The surface that the binder covers on this target, a Hedgehog/Intein (Hint) domain-containing protein from Aliiroseovarius, is largely helical. It is assembled from stretches near the beginning, middle and end of the chain, and presents leucines and a valine among charged and polar side chains. The binder is a three-helix miniprotein of 75 residues. Every structure and binding outcome here comes from computation, not experiment.

Target sequence: MVLLRNTGRFVENELSYLDVLQTHGEPISSVSRASEKFSTSGLSCNTPVKTARGTVLARDLRAGDLVKTKDHGFQPLRWIGRSRHAARDAALVRVLNENHSRSQMLMTADHLVLFNSAHAELLFGKSEVLCPARGLAVSNRLELENSATPTLCHLLFDGFELIHAGDFWVESLVPDIARIKAVSPDFASEIIAALPRLAHDQSIANYLQDRIVLDEREAGVLVQLEQDRC

Starting binder: SERERLRREAIEDIRRAARLILTLFAVGRDPDRAYRAFKKAVAAFMSPNPDYERVLEDLGDIIRDAIADIKEALQ

On binder helix 1, Ile11, Ile14 and Arg15 gather around target Leu122, Leu20 and Thr23 meet target Leu18 and Leu21, and Leu22 and Phe25 lie against target Arg217. Helix 2 brings Phe45 and Met46 to target Leu122, while Tyr35, Phe38, Lys39 and Val42 cover the region around target Leu225. On helix 3, Ile67 touches target Glu14. Each variant is built on and compared with the working design, the best sequence so far. All mutations are in the binder.

The variant p.Arg15Leu has a strongly negative predicted effect. Binder Arg15 hydrogen-bonds to the backbone of target Glu121 and Leu122 and rests against Leu123. Leucine's side chain cannot donate hydrogen bonds, which may be why the variant has no reliably modelled binding position.

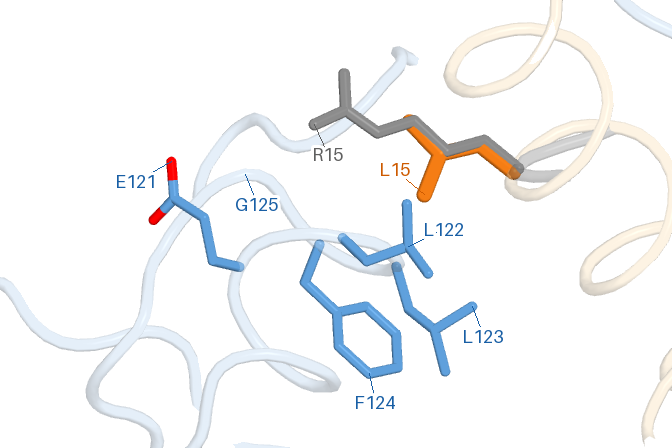
The p.Arg15Leu variant laid onto the earlier pose near target Glu121, Leu122 and Leu123, with the old side chain gray, the new one orange and target residues blue. Dashes in these pictures mark polar contacts in a single prediction; some don't hold up in repeat predictions, and the text doesn't count them.

With p.Arg15Val, the predicted effect is also strongly negative, and the binder cannot be placed with confidence. Valine is short and nonpolar, so it presumably lacks both the reach and the donors to engage the target backbone.

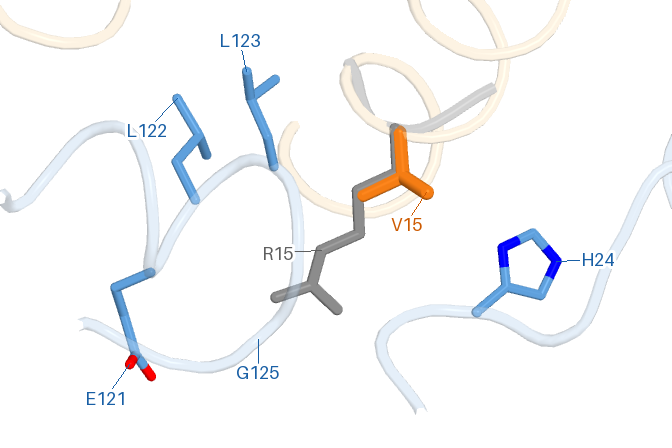
The p.Arg15Val variant laid onto the earlier pose beside target Glu121, Leu122 and Leu123.

On helix 2, p.Met46Glu has a large negative predicted effect. The methionine lies against target Ala118, His119 and Leu122, whereas glutamate yields no dependable model of the complex. Burying a charge against this partly hydrophobic patch is probably costly.

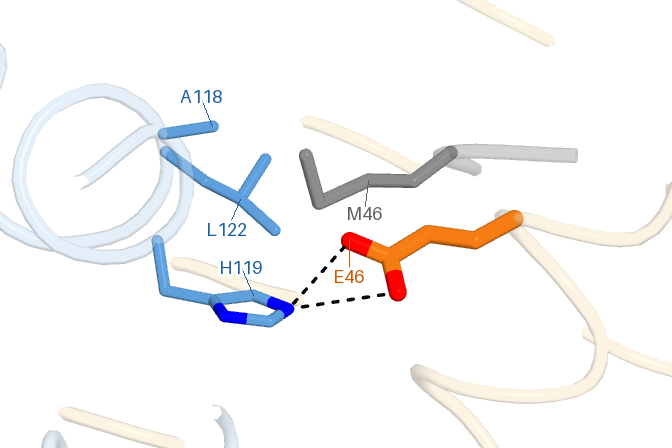
The p.Met46Glu mutation with target Ala118, His119 and Leu122.

For p.Ile11Leu, on helix 1, the predicted effect is strongly negative. Isoleucine contacts target Leu122, and with leucine the binder's placement becomes uncertain. Since the two residues match in size and are both hydrophobic, the result suggests that the branching of the side chain matters here.

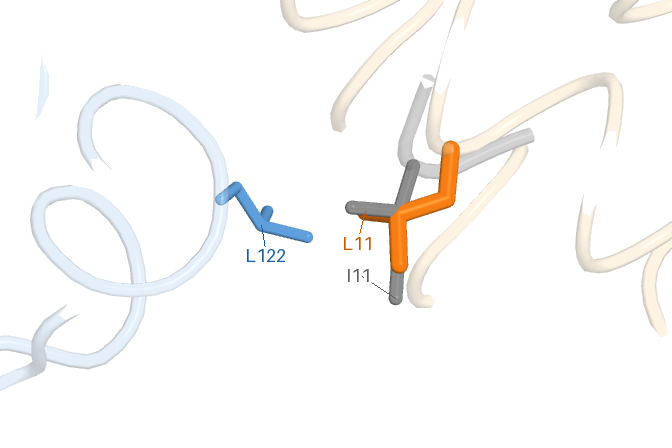
The p.Ile11Leu mutation beside target Leu122.

The predicted effect of p.Met46Val is negative and large. No trustworthy pose remains to compare with methionine's contacts at target Ala118, His119 and Leu122. Nonpolar valine fares badly just as glutamate does, so charge cannot explain both results; the site seems to need length together with hydrophobicity.

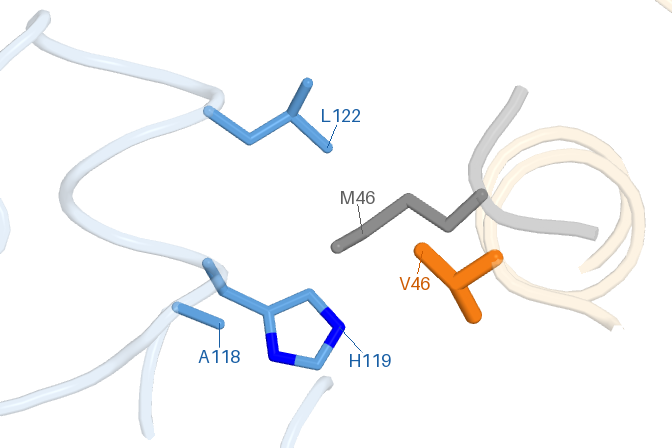
The p.Met46Val mutation with target Ala118, His119 and Leu122.

On helix 1, p.Phe25Met has a strongly positive predicted effect and becomes the working design. Both side chains lie against target Arg217, but the binder shifts. Binder Leu22 gains contacts with target Leu21 and Val221, while binder Thr23 leaves Leu21. Binder Tyr35 trades its hydrogen bond to target Gln224 for one to the backbone of Leu225. A flexible methionine may let the helices settle in a way that the rigid ring does not.

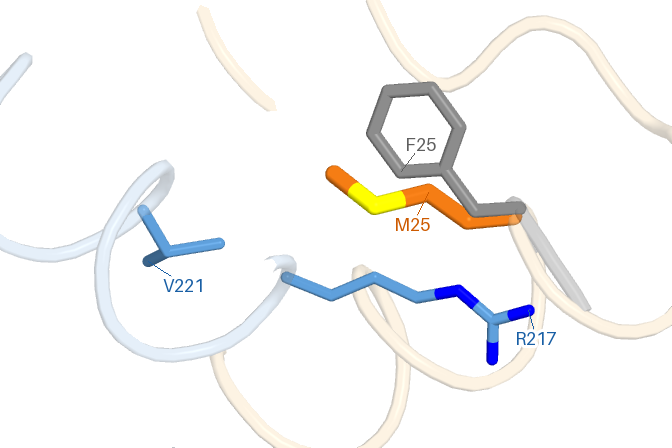
The p.Phe25Met mutation near target Arg217 and Val221, with the old binder laid onto the new pose.

Adding p.Leu22Val gives a positive predicted effect, and the working design now carries both Val22 and Met25. Valine keeps leucine's contacts with target Arg217 and Glu218 but gives up Leu21 and Val221. Binder Ala26 now meets target Arg217, and binder Arg64 hydrogen-bonds to the backbone of target Arg9. Meanwhile binder Lys39 loses its salt bridge to target Asp228, and binder Met46 leaves target Ala118. The smaller residue may allow a closer approach to Arg217, though these mixed changes identify no single cause.

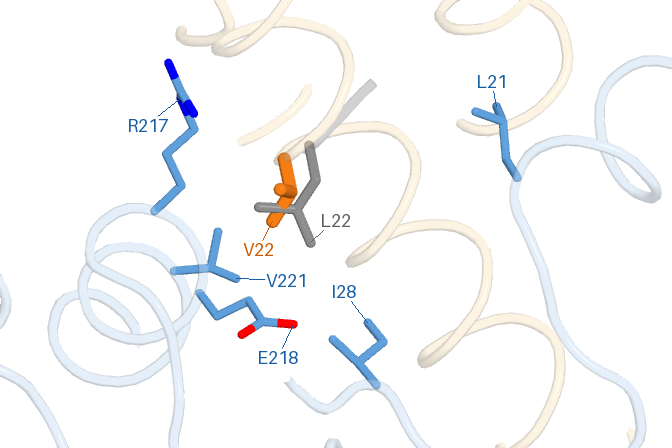
The p.Leu22Val mutation among target Leu21, Arg217, Glu218 and Val221.

At the same position, p.Val22Asp has a strongly negative predicted effect. Where valine sits against target Arg217 and Glu218, aspartate leaves the binding arrangement unresolved. It could in principle pair with the arginine, but repulsion from the glutamate and the cost of shedding water plausibly outweigh that. Val22 stays.

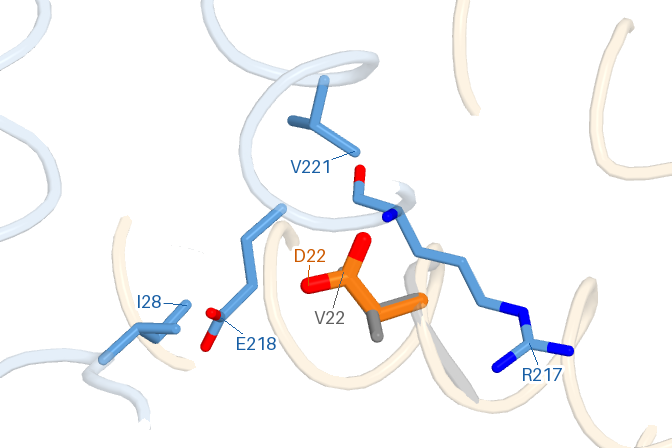
The p.Val22Asp variant laid onto the earlier pose near target Arg217, Glu218 and Val221.

For p.Lys71Phe, on helix 3, the predicted effect is neutral, so the working design is unchanged. Lysine leans on target Tyr17, while phenylalanine finds no lasting partner. The binder shifts, its Leu56 and Arg64 lose their hydrogen bonds to target Arg9, and its Ile63 leaves target Phe10. These helix 3 contacts therefore appear to contribute little.

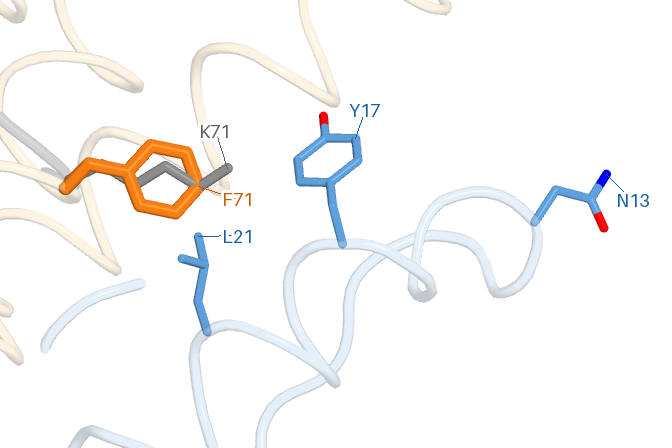
The p.Lys71Phe mutation with target Asn13, Tyr17 and Leu21.

The variant p.Arg15Trp has a large negative predicted effect and gives no credible docked structure. Tryptophan offers bulk and one donor, but its rigid ring probably cannot reproduce arginine's hydrogen bonds to the backbone of target Glu121 and Leu122. Taken with leucine and valine, it points to a need for donors at the end of a long, flexible chain.

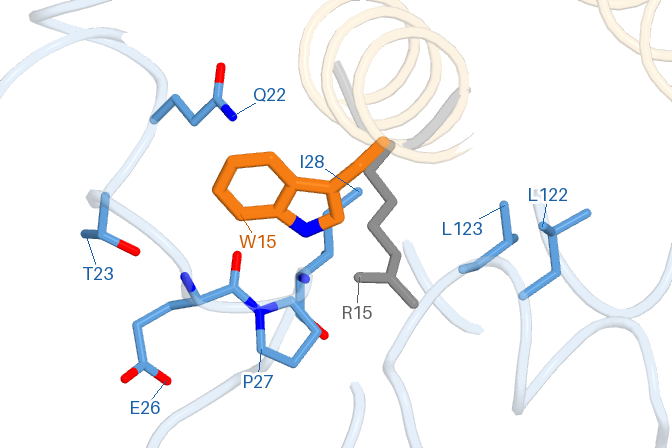
The p.Arg15Trp variant laid onto the earlier pose near target Ile28, Leu122 and Leu123.

With p.Ile63Met, the predicted effect is neutral, and isoleucine is kept. Methionine does not hold this helix 3 position's contact with target Phe10, the binder moves, and the hydrogen bonds from its Leu56 and Arg64 to target Arg9 disappear. Again, these contacts with the target loop seem dispensable.

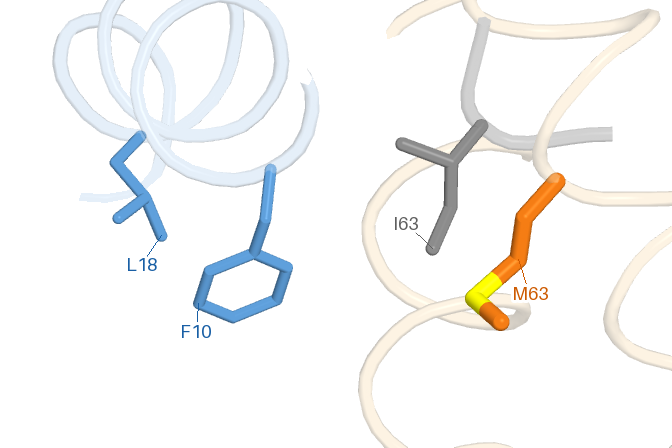
The p.Ile63Met mutation beside target Phe10 and Leu18.

The neighbouring mutation p.Arg64Met is neutral in its predicted effect and is not carried forward. Methionine loses the hydrogen bond to the backbone of target Arg9, keeps the contact with Phe10 and adds one with Glu14. Binder Leu74 also reaches target Tyr17. The new packing may offset the lost bond, or neither may matter much.

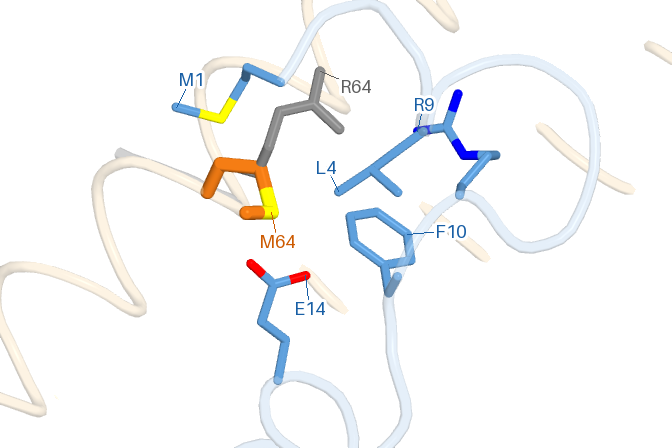
The p.Arg64Met mutation with target Arg9, Phe10 and Glu14.

Back on helix 1, p.Ala18Gly has a neutral predicted effect, and alanine remains. Its methyl group only grazes target Ile28, Leu123 and Val221, and glycine makes no consistent contact, so there is apparently little packing to lose.

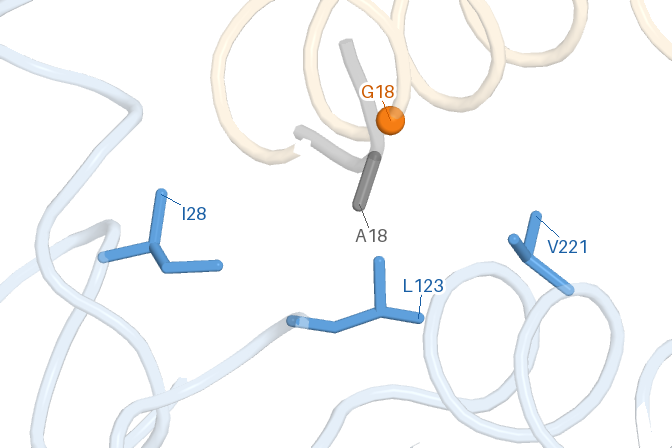
The p.Ala18Gly mutation among target Ile28, Leu123 and Val221.

The predicted effect of p.Ile21Val is neutral, leaving the working design as it is. Either residue at this helix 1 position just brushes target Val221, which likely explains why trimming a carbon is tolerated.

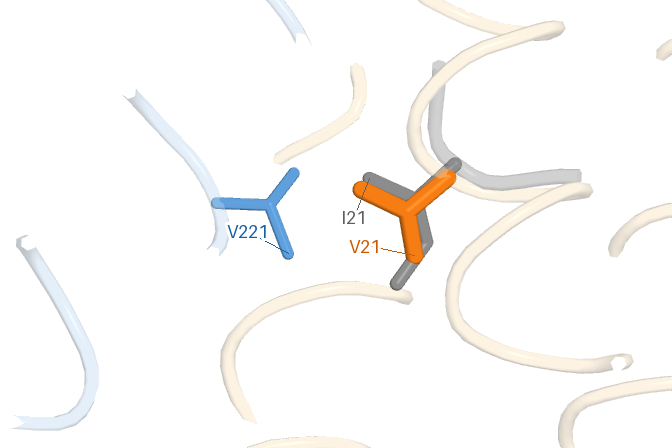
The p.Ile21Val mutation beside target Val221.

For p.Glu9Tyr, the predicted effect is neutral, and glutamate is retained. This helix 1 residue makes only glancing contact with target Arg5, and tyrosine finds no stable partner. The backbone hydrogen bond from binder Leu56 to target Arg9 is lost, once more without evident cost.

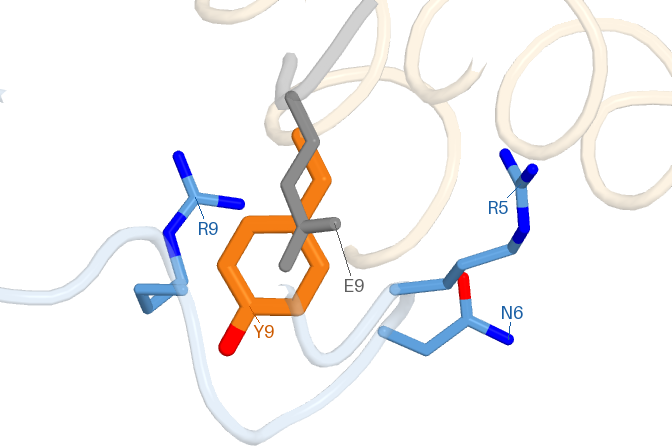
The p.Glu9Tyr mutation near target Arg5, Asn6 and Arg9.

The best design overall is p.Leu22Val + p.Phe25Met. Its predicted effect relative to the start is strongly positive, and its interface is modelled with confidence.

Final binder: SERERLRREAIEDIRRAARLIVTLMAVGRDPDRAYRAFKKAVAAFMSPNPDYERVLEDLGDIIRDAIADIKEALQ

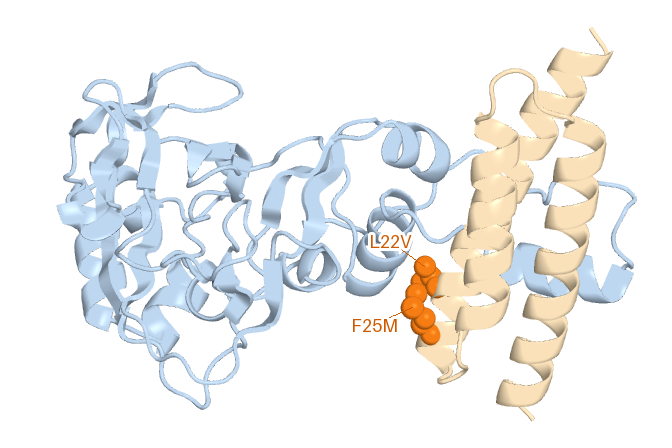
The whole final complex, with the target pale blue, the binder pale orange, and binder Val22 and Met25 as orange spheres.

The predictions favor a binder that holds two patches of this target. Around target Leu122, they call for arginine at binder position 15 to bond with the backbone, isoleucine at 11 for its shape, and a long, nonpolar methionine at 46. Against target Arg217 and Glu218, they prefer a compact, nonpolar valine at binder position 22 and flexible methionine over phenylalanine at 25. Binder Tyr35, Phe38, Lys39 and Val42 cover the nearby target Val221, Gln224 and Leu225, although no variant tests them. Binder positions 9, 18, 21, 63, 64 and 71 each tolerate the one replacement tried, without gain. The changes to avoid are hydrophobic replacements for Arg15, acidic residues at 22 or 46, a short side chain at 46, and even the conservative exchange of Ile11 for leucine.